The target is an AlpA family phage regulatory protein from Xanthomonadaceae.

Target sequence: MASEKIDLILKMPAVVTITSLSESSIRRGMRNGIFPACKKLGPRAIGWPESAIRAWVAGTAALSAPQGGPPSGSSS

Starting antibody Fv, its residues marked HC (heavy) or LC (light) and numbered sequentially along each chain: VH: EVKLEESGGGLVQPGGSMKLSCVASRFDIEYFSMNWVRQSPEKGLEWVAQIRTEYNDYATHYAESVKGRFTISRDDSKSSVYLQMNNLRAEDTGIYYCTGGAFRNWGQGTLVTVSA VL: DIVMTQAAPSVPVTPGESVSISCRSSKSLVNPDFGSLLYWFLQRPGQSPQLLIYRAVFRASGVPDRFSGSGSGTAFTLRISRVEAEDVGVYYCMQSIETPFTFGAGTKLELK

Computed backbone of the complex, before any changes:
């Protein structure tokens, strides 16, 4: 691999964990355009690039960026 | 770095047509609704149009003031969003921004001037 | 259409002090799944809008923690503690609960 950074593909369980949203809320959010759309990975598999989910969940009111923590939006 | 870049603005007479383009780099627009927002001194920031994703069958929405005259479209393979503007009026004058990523990413804007 | 009202067109501030900017909506912005769909933007002179706060209370990535949002439903506040010179510009609220998405008229933050 020539690139040191790969945009990982997250599946629904990981997205539920990262966002603290239920699967039902995520599916309603995609249907009404509020939540990032998923892509089909196979016949019964869906996913999102980590970067799309990170852009959505950057920062929560309950969490401040850790002092000296990474500058990425992966922590929310 | 994520970049949205608008182009295609300029001077046009009332009743004329113009097409704006927005090209994204380092930002996968295919996962997000994309919007055009315009700004003028008289009306401030005004949302103009939205196009949703393939997941939503590319559904579109328009401000009432532009409905029937403007058409938003996208080409995800080219990382691009477009705004076709027909029958332009003086009140359409302003800076047009492309925005997406849940309004996180904005271009620098392109100026549209509709003047007799 | 939902009317977004920012009652103060400008707010003078001394660097180092704190300021609050208010926004009201003519209808509730609460989504059952996502909370209040209210956004705050800063537009510095000559620049495009920059997202500060999304869903009323969450800071966008890279936004300093001196910016915070509060409120729910129809009344919202952006708080800026220890204002710095780079915070000068116009602050806009926006709702995305329903189309057409609508913005407040803006509140200009000016140094005294």
């Amino acid at each position: 691999m020539a690139s040191e950074k790969i945009d990982l593909i997250l599946k629904m369980p990981a997205v539920v964990t990262i966002t603290s949203l239920s699967e039902s809320s995520i599916r309603r959010g995609m249907r009404n355009g509020i939540f990032p759309a998923c892509k089909k990975l196979g016949p019964r598999a869906i996913g999102w690039p980590e970067s799309a989910i990170r852009a959505w969940v950057a920062g929560t009111a309950a969490l401040s960026a850790p002092q000296g923590g990474p500058p990425s939006g992966s922590s929310s | 770095e994520v970049k949205l870049e608008e182009s295609g603005g300029g001077l046009v007479q009332p009743g004329g047509s113009m097409k704006l383009s927005c090209v994204a780099s380092r930002f996968d627009i295919e996962y997000f609704s994309m919007n055009w927002v315009r700004q003028s001194p008289e009306k401030g920031l005004e949302w103009v149009a939205q196009i949703r994703t393939e997941y939503n069958d590319y559904a579109t929405h328009y401000a009432e003031s532009v409905k029937g005259r403007f058409t938003i479209s996208r080409d995800d393979s080219k990382s691009s969003v477009y705004l076709q503007m027909n029958n332009l009026r003086a009140e359409d004058t302003g800076i047009y921004y492309c925005t997406g990523g849940a309004f996180r990413n904005w271009g620098q804007g392109t100026l549209v001037t509709v003047s007799a | 259409d939902i009317v977004m009202t920012q009652a103060a067109p400008s707010v003078p501030v001394t660097p180092g002090e704190s300021v609050s900017i208010s926004c009201r909506s003519s209808k509730s912005l609460v989504n059952p799944d996502f909370g209040s769909l209210l956004y705050w933007f800063l537009q510095r002179p000559g620049q495009s809008p920059q997202l500060l706060i999304y869903r009323a209370v969450f800071r966008a990535s890279g936004v300093p923690d001196r910016f915070s949002g509060s409120g729910s439903g129809t009344a919202f506040t952006l708080r800026i503690s220890r204002v710095e010179a780079e915070d000068v510009g116009v602050y806009y609220c926006m709702q995305s609960i329903e189309t057409p998405f609508t913005f407040g008229a803006g509140t200009k933050l000016e140094l005294k």

All structures and outcomes here are a model's predictions, unverified by measurement.

## Mutant 1

LC F58 has no lasting contact with the target. Will LC F58→H let the binder engage the target more strongly?

Result: No, it is predicted to engage about as strongly. The pose shifts, but histidine finds no steady partner either. The starting design remains the running best.

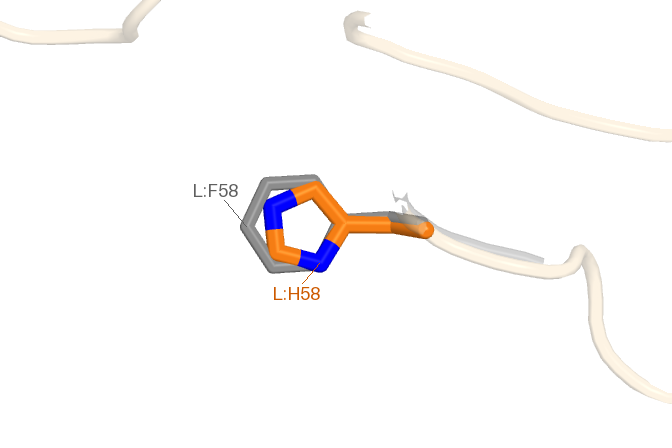
LC F58→H, old binder overlaid on the new pose, with old side chains gray, new ones orange and target residues blue (none is near enough here). The close-ups each come from a single predicted structure, whose polar contacts are dashed; the discussion ignores those that don't recur across predictions.

## Mutant 2

HC Y31 shares a backbone hydrogen bond with target A37 and rests against K39 and P49. HC F32 touches target P36 and A52, and HC S33 grazes G33. Do HC Y31→G, F32→Y and S33→Y bring a gain of affinity?

Result: No, predicted affinity falls sharply. No reliable pose emerges, and no single mutation can be blamed.

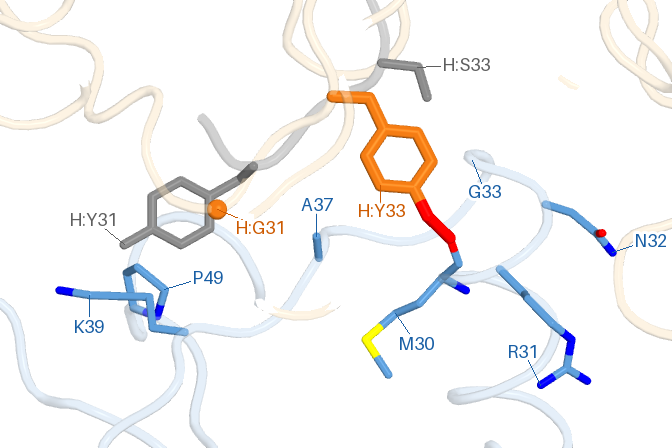
HC Y31→G and S33→Y with target G33, A37, K39 and P49.

## Mutant 3

LC F34 nestles among target L21, G29, I34, F35 and W56. Is LC F34→W likely to make the binder stickier?

Result: No, it is predicted to be far less sticky. The binder cannot be placed with confidence, perhaps because tryptophan is too bulky for this hydrophobic pocket.

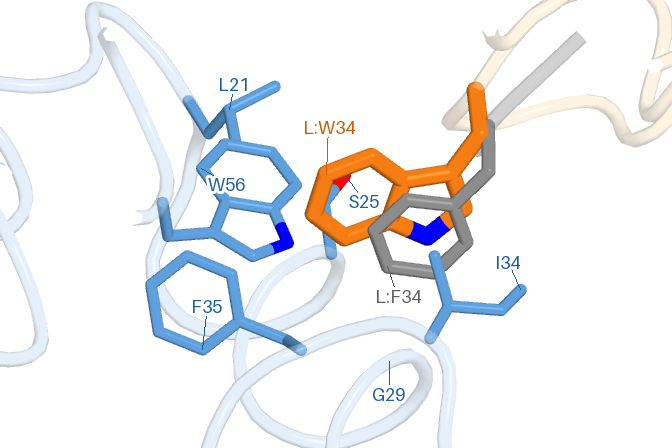
LC F34→W with target L21, G29, I34, F35 and W56.

## Mutant 4

Is LC F34→T, in the same pocket, likely to make the binder stickier?

Result: No, expect it to be much less sticky. The pose is again uncertain. Small, polar threonine probably cannot fill the space, suggesting that the pocket is particular about size.

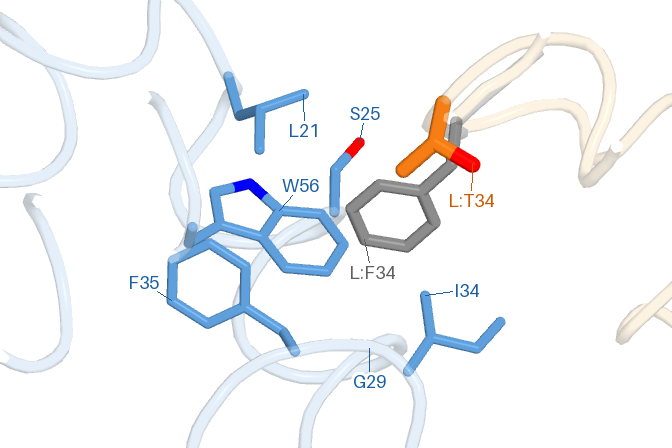
LC F34→T overlaid on the earlier pose, with target L21, I34 and W56.

## Mutant 5

HC F32 lies against target P36 and A52, LC F34 fills the pocket, and LC F58 has no steady partner. Should I expect HC F32→I with LC F34→L and F58→Y to boost binding?

Result: No, expect a steep decline. There is no dependable pose. Branched side chains may be poor substitutes for the two flat contact rings.

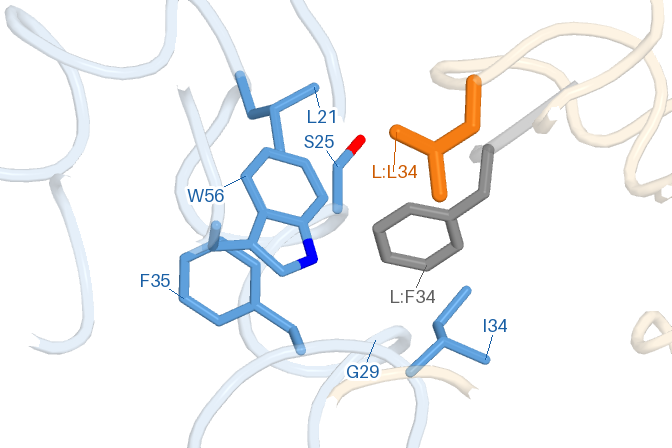
LC F34→L with target L21, I34 and W56.

## Mutant 6

HC F27 has no steady contact, HC S33 grazes target G33, and HC R104 hydrogen-bonds to the backbone of target A55. Will HC F27→H, S33→F and R104→F let the binder engage more strongly?

Result: Yes, more strongly in the model, and this becomes the running best. In a shifted pose, HC H27 hydrogen-bonds to the target backbone at A62, L63 and S64. HC F33 covers target N32 and G33, while HC F104 lies along G59, T60 and A61. Target K39 also trades its salt bridge from HC E54 to HC E30. Rings probably suit these stretches, where small residues leave backbone accessible, but no one mutation can take the credit.

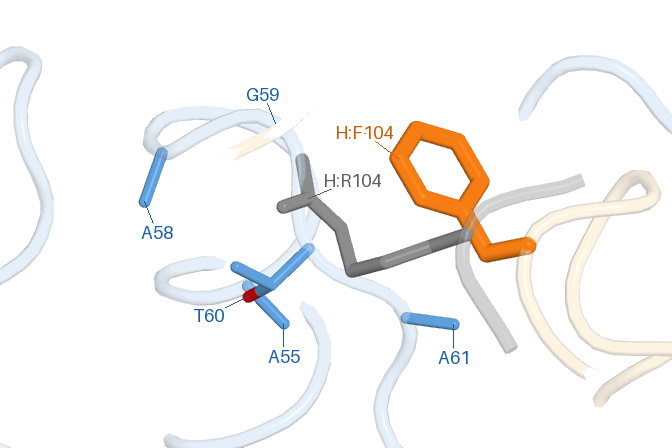
HC R104→F with target A55, G59, T60 and A61.

## Mutant 7

HC H27 contacts target A62 through A65, HC Y31 meets A37, K39 and P49, and LC L37 touches target I34. Do HC H27→Y and Y31→G with LC L37→V bring a gain of affinity?

Result: No, computed affinity is greatly reduced. Shortening two contact residues may cost packing, but the pose is too uncertain to tell.

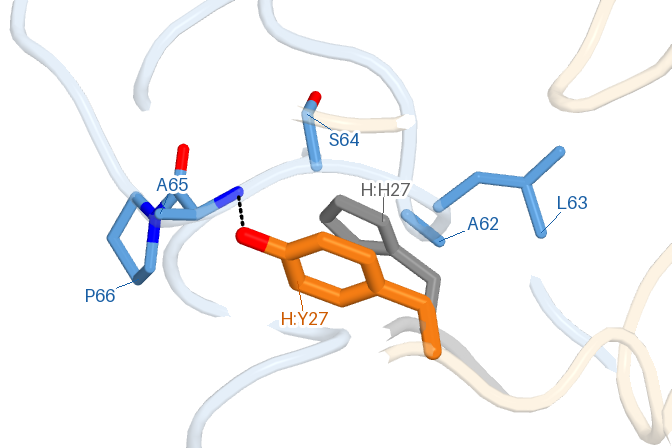
HC H27→Y with target A62 through P66.

## Mutant 8

HC F32 now touches target P36 and A62. Could you help me understand how HC F32→Y affects recognition?

Result: Predicted recognition improves, and the mutation joins the running best. Tyrosine keeps both contacts, reaches target L63 and hydrogen-bonds to the A62 backbone, as HC N105 now does too. The hydroxyl likely adds a polar anchor without sacrificing ring packing.

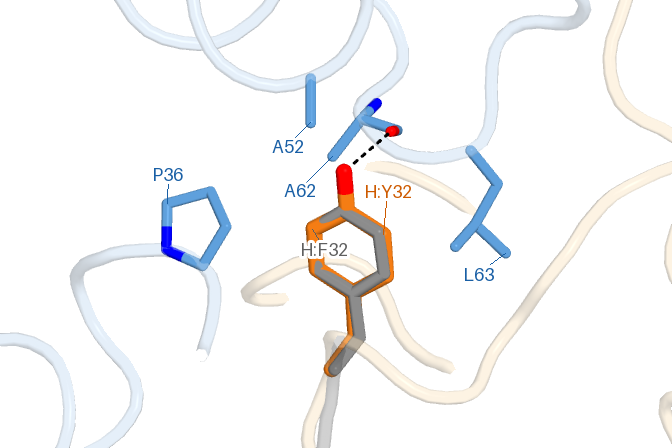
HC F32→Y with target P36, A52, A62 and L63.

## Mutant 9

HC Y32 contacts target P36, A62 and L63, HC T53 touches target A37, and LC F34 fills the pocket. Are HC Y32→K and T53→V with LC F34→Q likely to make the binder stickier?

Result: No, it is modelled as far less sticky. No trustworthy pose results, plausibly because flexible polar chains replace two well-packed rings.

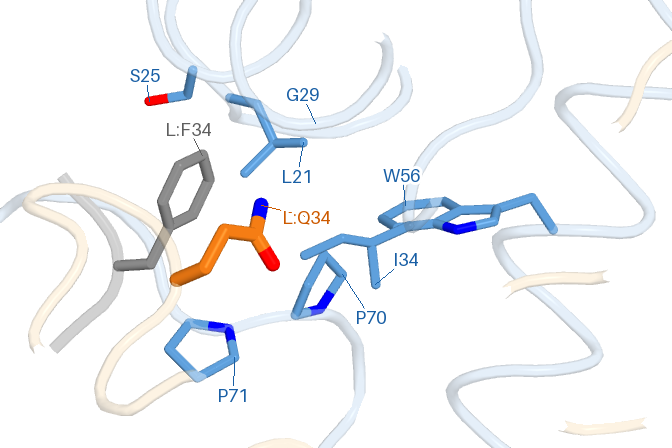
LC F34→Q with target L21, G29, I34 and W56.

## Mutant 10

HC Y31 meets target A37, K39 and P49, HC Y55 rests on target M30 and C38, and LC A60 brushes target G59. Should I expect HC Y31→P and Y55→N with LC A60→M to boost binding?

Result: No, expect a large decline. Proline keeps the A37 bond and touches target P36, asparagine bonds to the C38 backbone, and methionine reaches target G59 and T60. These gains apparently cannot replace the packing of both tyrosines and a lost bond from HC N56 to target M30.

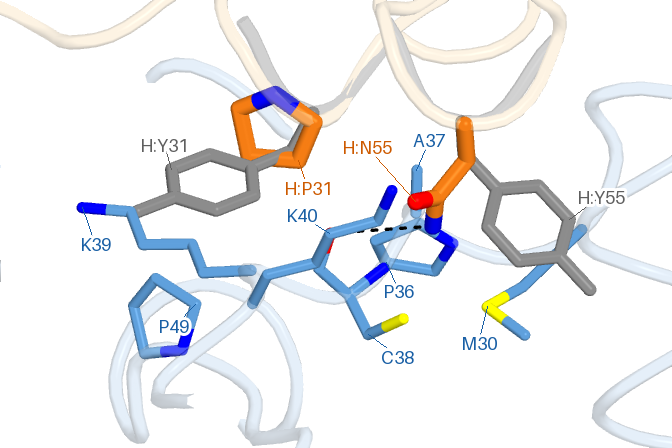
HC Y31→P and Y55→N with target M30, A37, C38, K39 and P49.

## Mutant 11

HC Y31 meets target A37, K39 and P49, HC F104 covers target G59 through A61, and LC N31 skims target N32 and I34. Will HC Y31→F and F104→V with LC N31→V let the binder engage more strongly?

Result: No, predicted engagement is far weaker. HC F31 preserves the tyrosine's contacts and LC V31 finds target R28, but HC V104 retains only A61. The pose shifts and HC H27 loses packing against target S64 and A65, so a looser hold on this loop may be responsible.

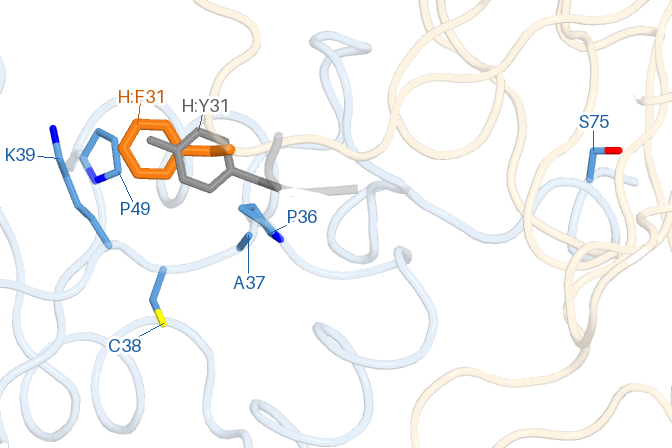
HC Y31→F with target A37, C38, K39 and P49.

## Mutant 12

HC D28 grazes target L63, HC R52 bonds to the backbone of target R31, and LC F34 fills the pocket. Do HC D28→V and R52→K with LC F34→T bring a gain of affinity?

Result: No, modelled affinity drops steeply. In a shifted pose, valine rests on L63, lysine scarcely reaches R31, and threonine keeps only target I34. HC H27 also loses packing. The emptied pocket is a likely cause, since LC F34→T fares badly alone.

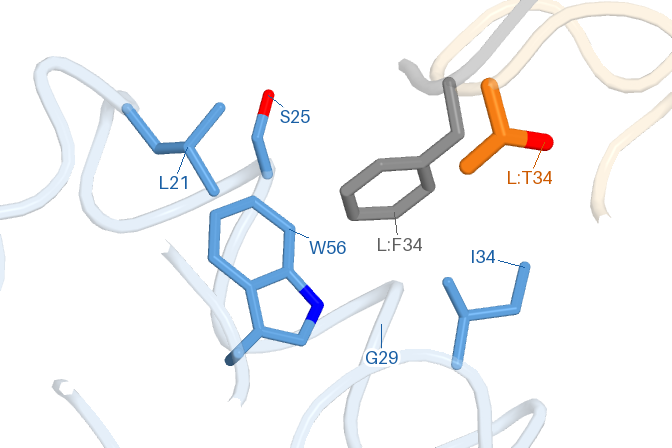
LC F34→T with target L21, G29, I34 and W56.

## Mutant 13

HC I29 touches target L63, HC Y31 meets target A37, K39 and P49, and HC R52 bonds to target R31. How do HC I29→W, Y31→R and R52→E affect recognition?

Result: Predicted recognition suffers. The new arginine adds hydrogen bonds to the target backbone at A37 and C38, but tryptophan and glutamate hardly reach their partners. HC L4 and H27 also lose packing on target L63, and the losses seem to outweigh the gains.

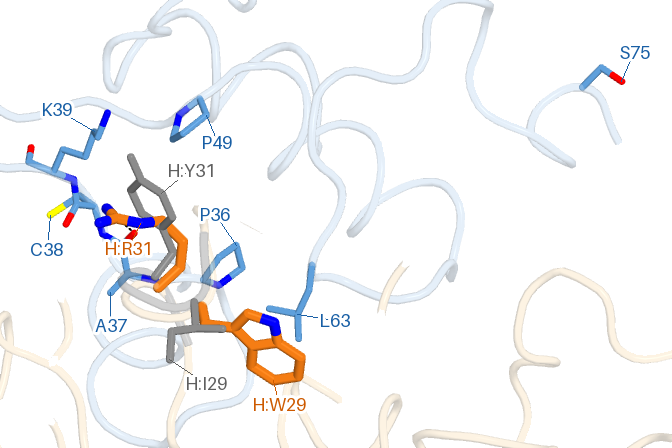
HC Y31→R and I29→W with target A37, C38, K39 and L63.

## Mutant 14

HC F33 covers target R31 through G33, HC Y55 touches target M30 and C38, and HC F104 lines target G59 through A61. Are HC F33→Y, Y55→F and F104→P likely to make the binder stickier?

Result: No, expect it to be far less sticky. Tyrosine adds bonds to the target backbone and HC F55 keeps both partners, but the pose shifts, proline makes no steady contact and HC H27 loses packing. Releasing that target loop may contribute.

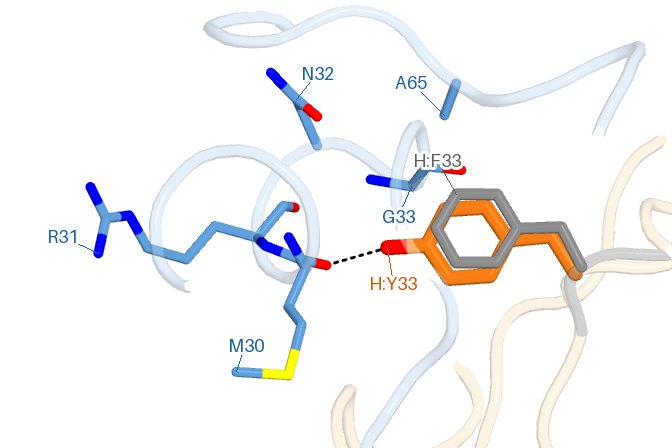
HC F33→Y, old binder overlaid on the new pose, with target M30 through G33.

## Mutant 15

Should I expect HC F33→Y alone, where the ring covers target R31 through G33, to boost binding?

Result: No, expect a severe decline. No convincing pose forms. The hydroxyl may be hard to accommodate in the existing pose, though no contacts confirm this.

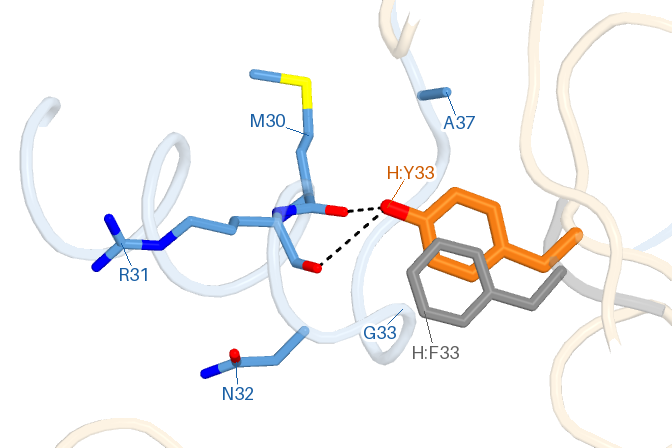
HC F33→Y with target M30 through G33 and A37.

## Mutant 16

HC A102 brushes target G33, while LC V30 and S96 lack steady contacts. Will HC A102→E with LC V30→L and S96→N let the binder engage more strongly?

Result: Yes, predicted engagement strengthens, and all three enter the running best. HC E102 rests on target I34, LC N96 grazes it, and LC L30 still has no partner. LC R55 gains packing on target I34 and W56. A snugger fit around I34 may explain the gain, though no mutation is tested alone.

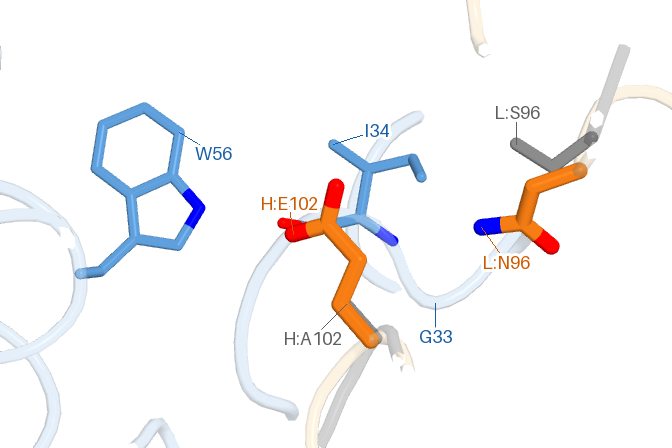
HC A102→E and LC S96→N with target G33, I34 and W56.

## What does this target want?

Mutant 16 is the best design overall, predicted to bind far better than the start. It carries HC F27→H, F32→Y, S33→F, A102→E and R104→F, plus LC V30→L and S96→N.

Final sequence: VH: EVKLEESGGGLVQPGGSMKLSCVASRHDIEYYFMNWVRQSPEKGLEWVAQIRTEYNDYATHYAESVKGRFTISRDDSKSSVYLQMNNLRAEDTGIYYCTGGEFFNWGQGTLVTVSA VL: DIVMTQAAPSVPVTPGESVSISCRSSKSLLNPDFGSLLYWFLQRPGQSPQLLIYRAVFRASGVPDRFSGSGSGTAFTLRISRVEAEDVGVYYCMQNIETPFTFGAGTKLELK

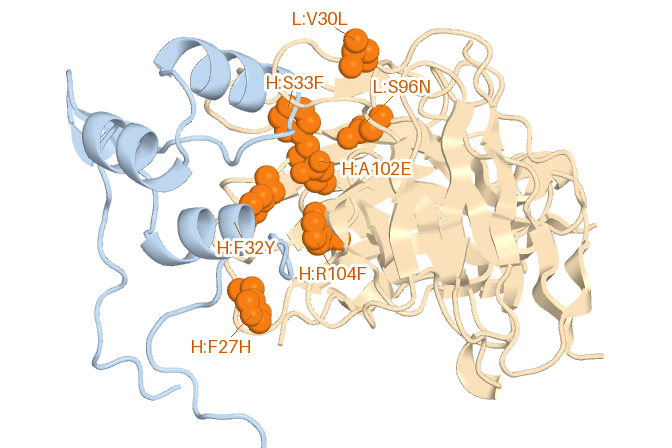
The final complex, target pale blue and binder pale orange, with mutated side chains as orange spheres.

The predictions favor closely fitted aromatic rings. Single mutations give the clearest support: phenylalanine at LC 34 for the pocket formed by target L21, G29, I34 and W56, phenylalanine at HC 33 against target N32 and G33, and tyrosine at HC 32 to touch target P36 and bond to A62.

Combined mutations more tentatively favor HC H27 and F104 along the target's G59 to A65 loop, HC Y31 and Y55 around target A37 to K39, HC R52 for the backbone of target R31, and close packing around target I34.

The predictions argue against tryptophan or threonine at LC 34, a hydroxyl on HC F33, and combinations that remove contact rings or loosen the hold on the loop, even when they add hydrogen bonds elsewhere.